Shaping a minibinder for a bacterial RNA polymerase sigma factor

The starting design is a 64-residue minibinder whose two helices and connecting loop lie across a mostly helical surface of its target, a bacterial RNA polymerase sigma factor. All structures and binding effects here are computed, not measured.

Target: MERQAVTVQPVSETCADDALVSAARDGDRRAFGLLYQHYARMVHGILLCRVPPRDVDDLVQEVFLLALRQLHSLRDISRFGAWLGTITRNRANDYYRRSHSAERQMEPGAEEQAESRTNDHVVEQEAAMTLAVLRTLPETYRESLTLRLVEGMTGPEIAARMGLTHGSVRVNLHRGMQMLREKLAEKARGAGQNTGQRMREQKQVSEHE

Starting design: MLEKEDLEAIKPYFKKQKKQFIENIDNYDLSDFPEPLTPEEQKLLKKLYVKYSLEYFDKMIKSL

Predicted starting complex, target first:
Amino acid sequence: MERQAVTVQPVSETCADDALVSAARDGDRRAFGLLYQHYARMVHGILLCRVPPRDVDDLVQEVFLLALRQLHSLRDISRFGAWLGTITRNRANDYYRRSHSAERQMEPGAEEQAESRTNDHVVEQEAAMTLAVLRTLPETYRESLTLRLVEGMTGPEIAARMGLTHGSVRVNLHRGMQMLREKLAEKARGAGQNTGQRMREQKQVSEHE
Amino acid sequence: MLEKEDLEAIKPYFKKQKKQFIENIDNYDLSDFPEPLTPEEQKLLKKLYVKYSLEYFDKMIKSL
């Protein structure tokens, strides 16, 4: 690639995607690479809220290669984002059909047993727990919330790429966050933070009385 | 199955996207979120953002 600055218009997401889709359909691999750059966060986020994180990266690659091979069947190139989303969700469903068979062989105790050695390990466990709770949310909220919070897409970007209205994205983010916050609070109360805090407070009260 | 030629086609753009992500980590901004978020929530959500996006780019580069 002679000039990386050739991705010259940095953040403009105009009708340039239609031209890239058309060129990629004609075999232009540079155009396909730019489409990847524009849509990778959407694909990754949809998968991340549906399949275990360790398997997401291989599936992202599969989705884009499936999309490239099926691009000739896309009649309305302006719908590339919604079409790609459908391919992504279908691939995640396929994962569960195959993983359901594999998971029958996996033991329930196969979760990571990461022991906290540093503050970074504790934070990583909290991030993994938060993602796990995200994945339990109703599907209406899961995708939008994951794309906003984990992939850093703005509400307008989510609406444009997913084929949703700005209003519905805003509602999904608002209600999804309320549910996420409530479920995280439930886990914190049950996980013994209250027990540890309660023991400390009871001990301090005894000392003062 | 992934074909080697198709993987090679996306590798440069994947590396570029990782570089842009790293350069923009501190620009992760939830101020327009449709409800208020506490500082602890924002800190945790940023770690989610960094962990799962950066880990993805690293693994993708390794698979190429």

The binder's first helix rests against target F32, Y36 and L65. Its loop runs past target R148, L149 and R181, and its second helix reaches from target T130 and V150 to H44 and Q61. Each step mutates the running best binder and is compared with it.

Problem: Identify the impact of Q20S on the binding strength of this binder.

Solution: Predicted binding strength is essentially unaffected. In the first helix, Q20 only grazes target Q37, and the shorter serine makes no lasting contact, so there seems little to lose. The starting design stays.

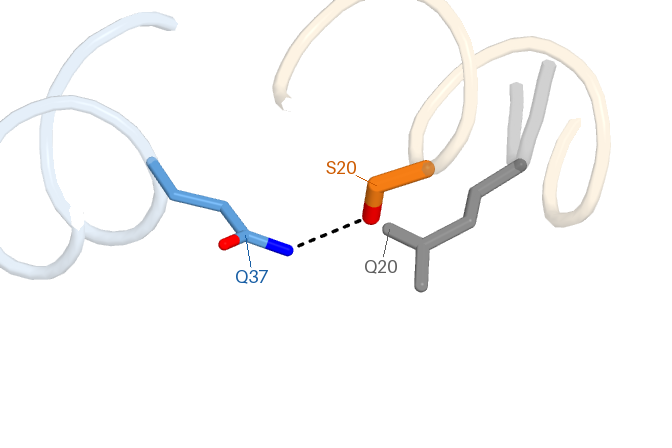
Q20S beside target Q37, with the old side chain gray, the new one orange and target residues blue. Throughout, dashed lines are the polar contacts of just the one model drawn; only those that persist from model to model count as bonds in the text.

Problem: Is this binder improved by Y28V?

Solution: It appears not; predicted binding worsens. The loop's Y28 hydrogen bonds to the backbone of target L149. Valine, short and without a hydroxyl, loses touch with the target, and binder L30 also leaves target L149. The tyrosine probably anchors this stretch, and it stays.

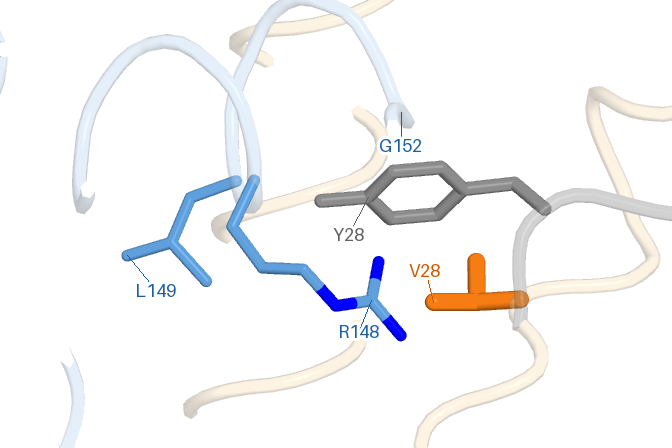
Y28V with target R148, L149 and G152.

Problem: Statement: A9Q would impair recognition of the target. True?

Solution: Not true; recognition is predicted to improve. In the first helix, alanine brushes target R29, while glutamine brushes target R30 and Q37. Such faint contacts hardly explain the gain, though new hydrogen bonds from binder Y13 and S53 to target Q37 and R41, respectively, may help. A9Q joins the running best.

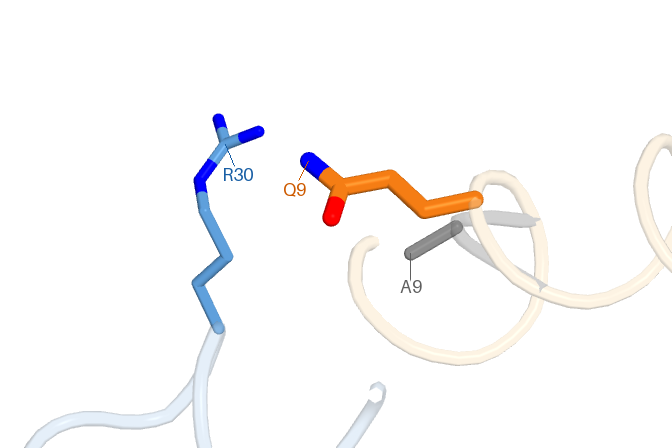
A9Q near target R30, with the old binder laid onto the new pose.

Problem: What impact does K59Y have on binding strength?

Solution: Almost none is predicted. Late in the second helix, both side chains lie against target D57. Tyrosine adds hydrogen bonds to that residue's backbone and to target D58, but binder Y13 loses its bond to target Q37, perhaps offsetting them. Lysine stays.

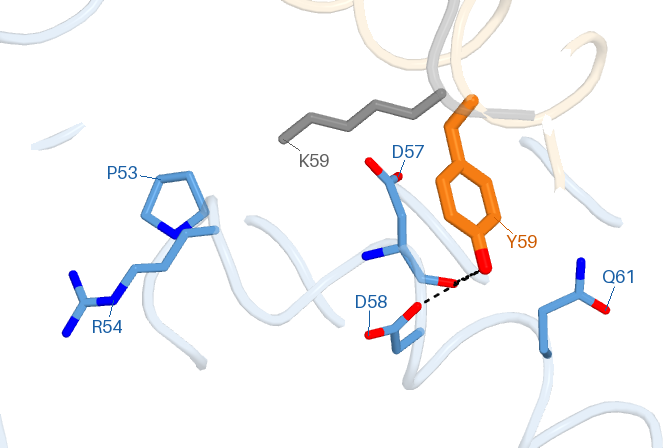
K59Y with target D57, D58 and Q61.

Problem: Does L48F improve this binder?

Solution: It appears not; the prediction barely moves. Binder L48, in the second helix, nestles against target T130, L131 and V150. Phenylalanine also reaches target L134 and L149, while binder F33 loses the latter. This greasy patch seems content with either side chain, and leucine stays.

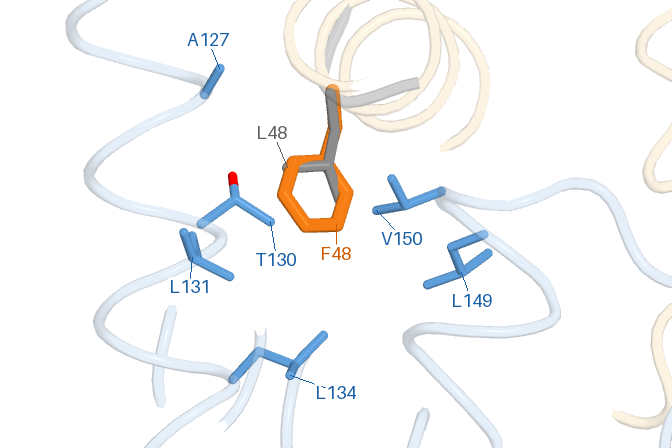
L48F among target T130, L131, L134, L149 and V150.

Problem: Statement: L44K/Y52W/S53K would impair recognition. True?

Solution: True, predicted recognition suffers. All three sit in the second helix. K44 replaces packing on target E126 with a salt bridge. K53 pairs with target E151 but gives up serine's hydrogen bonds to target R41 and V150. The bulkier W52 loses target L48 and L131 while gaining T130 and L149. The new charge pairs may not repay these losses, but no single mutation can be blamed. The set is dropped.

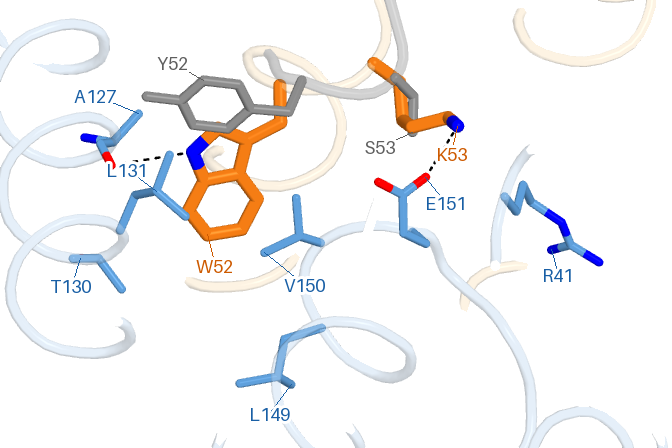
Y52W and S53K with target R41, A127, T130, L149, V150 and E151.

Problem: Identify the impact of Y13S/D29Q/Y56D on binding strength.

Solution: Predicted binding strength falls sharply. S13 still hydrogen bonds to target Q37 from the first helix, but the loop's Q29 loses the backbone bond to target R148. In the second helix, Y56 lies against target A40, R41 and H44, whereas the small, charged aspartate holds none of them. Either loss could matter, and none of the mutations is kept.

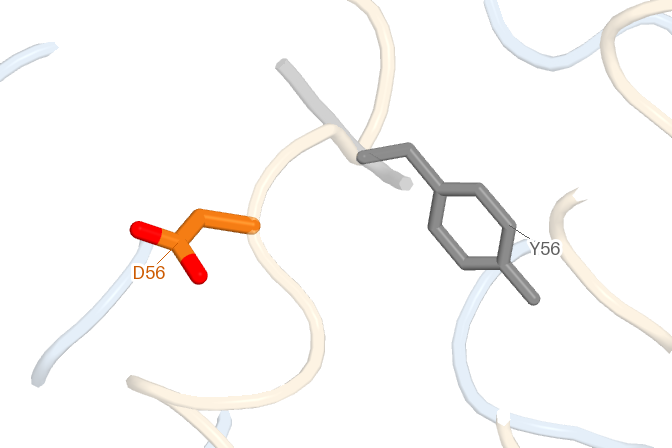
Y56D, with the old binder laid onto the new pose and no target residue close enough to draw.

Problem: Is this binder improved by Y49R?

Solution: It appears not; modelled binding weakens. Y49, in the second helix, rests on target V150. Arginine keeps that contact and hydrogen bonds to the backbone of target R148 and L149, but brings its positive charge near R148. Binder Y28 and L30 both lose target L149, suggesting that arginine unsettles the loop. Tyrosine stays.

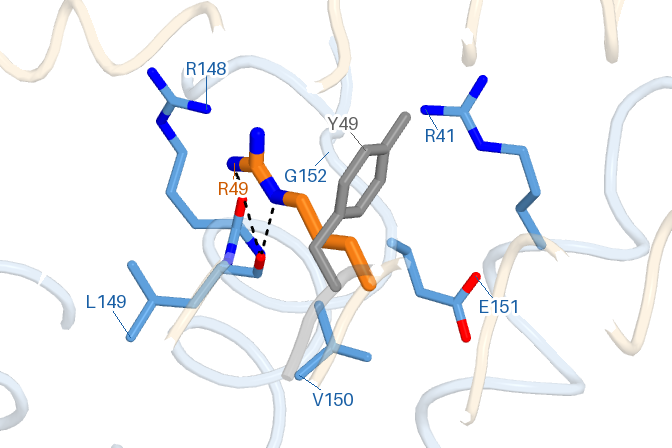
Y49R with target R148, L149 and V150.

Problem: Statement: Q9A/I10S/E35K would impair recognition. True?

Solution: Not true; computed recognition improves. Position 9 returns to alanine, without a lasting contact. Beside it, S10 keeps isoleucine's contact with target Y36, and its hydroxyl adds a hydrogen bond to target Q37. In the loop, K35 exchanges glutamate's hydrogen bond to target H174 and salt bridge to R181 for a backbone bond to R181. Binder L2, L7 and L37 also gain packing, so the benefit may come from better overall seating. Credit cannot be divided, and all three enter the running best.

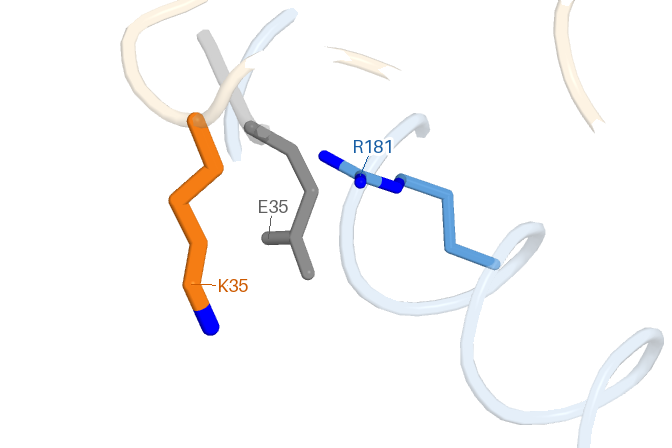
E35K near target R181, with the old binder laid onto the new pose.

Problem: How does K51Q affect binding strength?

Solution: The predicted strength is about the same. Both side chains touch target A127 from the second helix, and glutamine also meets target E124, while binder L2 loses packing. The positive charge seems dispensable here, but lysine stays.

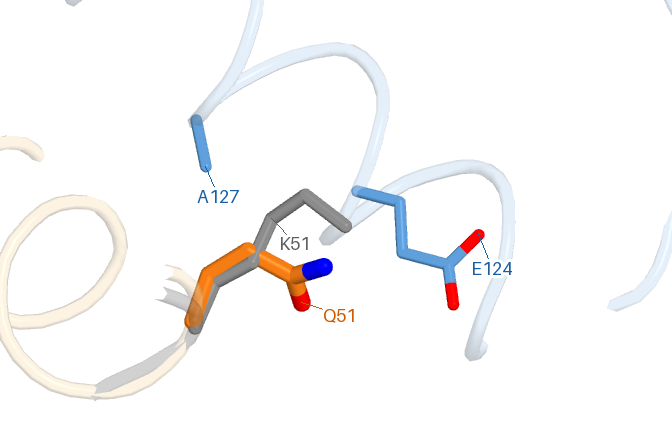
K51Q with target E124 and A127.

Problem: Is F14Y/S53H/S63K an improvement?

Solution: It appears not; predicted binding declines. In the first helix, Y14 keeps target Y36 but loses A40, and binder S10 loses its contacts. H53 preserves serine's hydrogen bonds and adds packing. Near the binder's end, K63 trades a hydrogen bond to target Q61 for a salt bridge with D58. A loosened first helix is one possible cause, though nothing isolates it. The set is dropped.

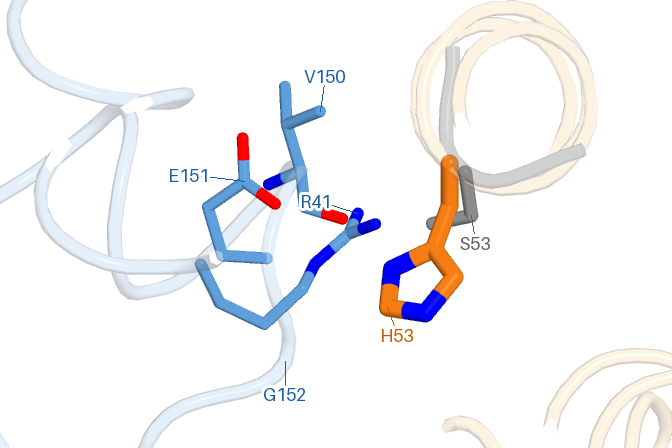
S53H with target R41, V150 and E151.

Problem: Statement: I22L/L48I/K59F would impair recognition. True?

Solution: Not true; predicted recognition holds steady. Position 22, in the first helix, has no lasting target contact either way. I48 keeps target T130 and V150 and swaps L131 for A127, while F59 touches target Q61 as well as D57. Positions 48 and 59 again look tolerant, and the running best is unchanged.

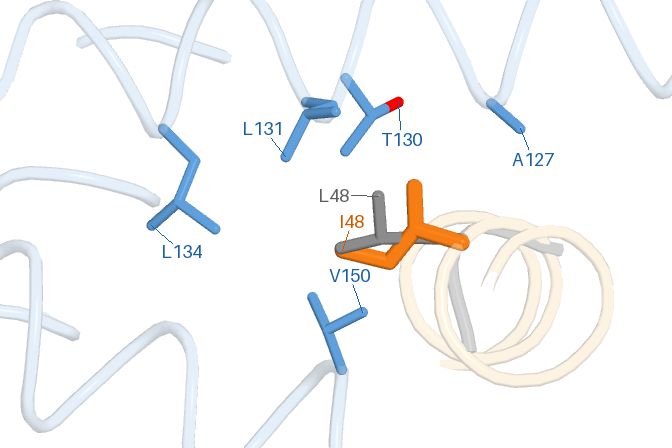
L48I with target A127, T130, L131 and V150.

Problem: Identify the impact of Y49R, now on the binder carrying I10S/E35K.

Solution: Predicted binding strength drops steeply. Arginine touches target L149 as well as V150, but binder Y28 again loses its hydrogen bond to L149, and binder F33 leaves target R148. Disturbance of the loop fits both arginine results better than charge repulsion, which shows up only in the earlier one. Tyrosine stays.

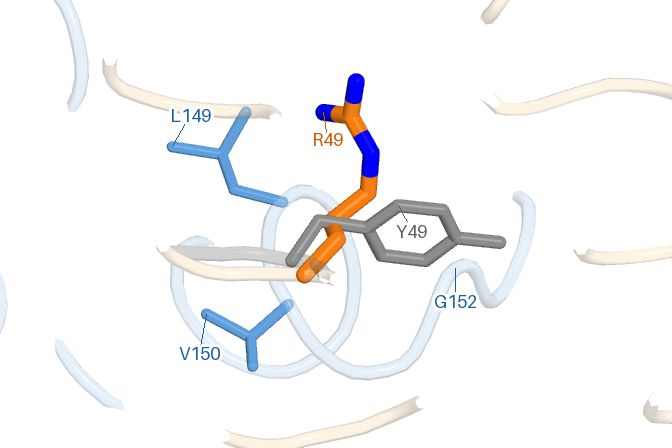
Y49R with target L149, V150 and G152.

Problem: Is this binder improved by Y56F?

Solution: It appears not; the prediction hardly changes. Phenylalanine gives up the hydrogen bond to the backbone of target R41 but still covers target A40, R41 and H44. The ring therefore seems to matter more than the hydroxyl. The running best keeps tyrosine.

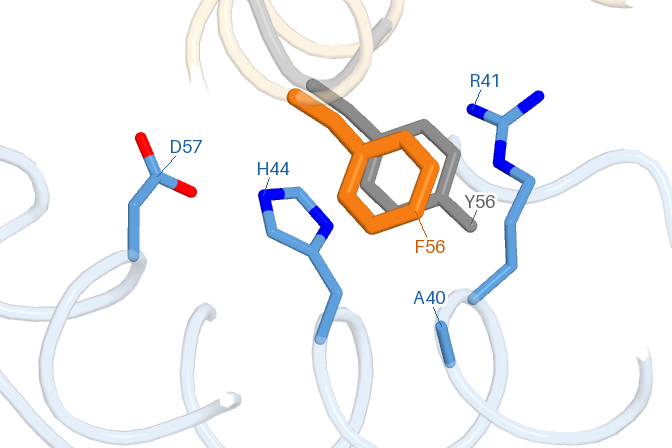
Y56F with target A40, R41, H44 and D57.

Problem: Statement: L2R/D32Y/Y56E would impair recognition. True?

Solution: True, and the predicted damage is large. Near the binder's start, L2 sits against target F32, F64, L65 and L68, an oily patch that charged arginine abandons. The loop's Y32 gains packing around target P156 and L173 but forfeits the salt bridge with target R148. E56 retains only target H44 from the ring's packing and brings negative charge near target D57. Each could contribute, and all are discarded.

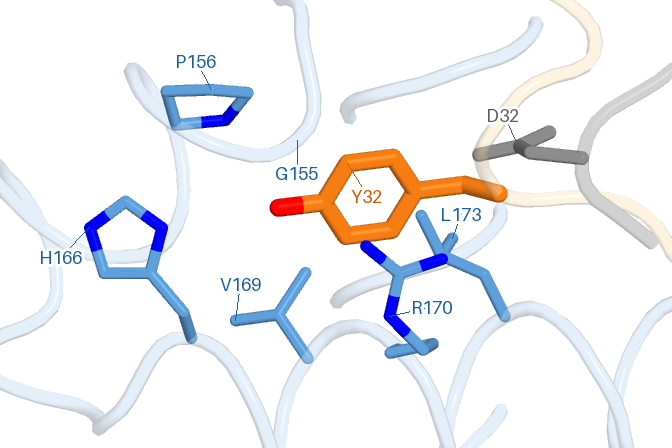
D32Y with target P156, V169, R170 and L173, the old binder laid onto the new pose.

Problem: What impact does D6R/K35W/Y56V have on binding strength?

Solution: Predicted binding strength decreases greatly. In the first helix, R6 turns a salt bridge with target R29 into a meeting of like charges, and nearby binder L2 loses packing. W35 lies against target H174 and R181 but lacks the backbone bond. V56 reaches only target H44, so being hydrophobic may not suffice there. The effects cannot be separated, and the set is dropped.

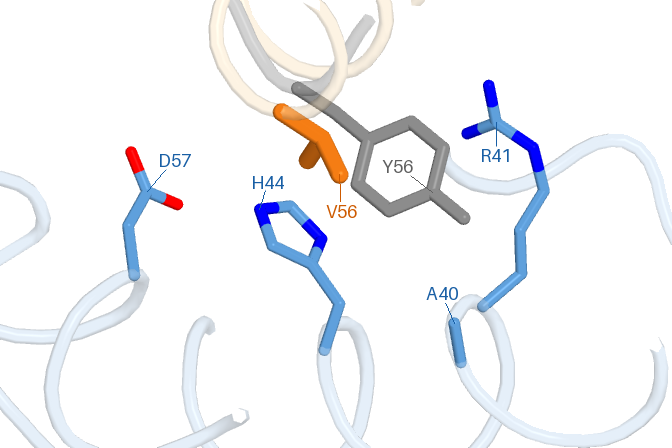
Y56V with target A40, R41, H44 and D57.

The best design overall comes from step 9 and differs from the start by I10S/E35K. It is predicted to bind far better, with a confidently modelled interface.

Final design: MLEKEDLEASKPYFKKQKKQFIENIDNYDLSDFPKPLTPEEQKLLKKLYVKYSLEYFDKMIKSL

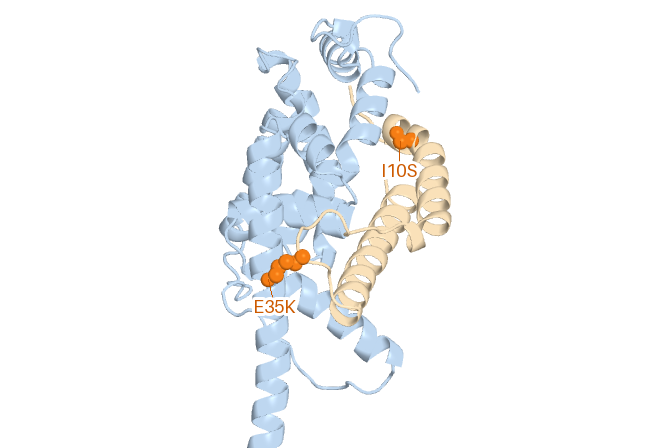
The whole final complex, with the target pale blue, the binder pale orange and side chains that differ from the start as orange spheres.

The predictions favor a binder that keeps Y28 bonded to the backbone of target L149 and keeps Y49 on target V150, avoiding valine at 28 and arginine at 49. They favor an aromatic ring at binder position 56, either tyrosine or phenylalanine, while position 48 accepts several sizeable hydrophobic side chains. Binder positions 20, 51 and 59 tolerate the replacements tried.

On evidence from combined mutations alone, the predictions also favor S10 together with K35, leucine at 2 for the target's oily patch, and aspartates at 6 and 32 facing target R29 and R148. They lean toward keeping binder F14, Y52 and S53, and away from small or acidic residues at 56. Extra contacts alone are no reliable guide, especially when they cost the loop its hold.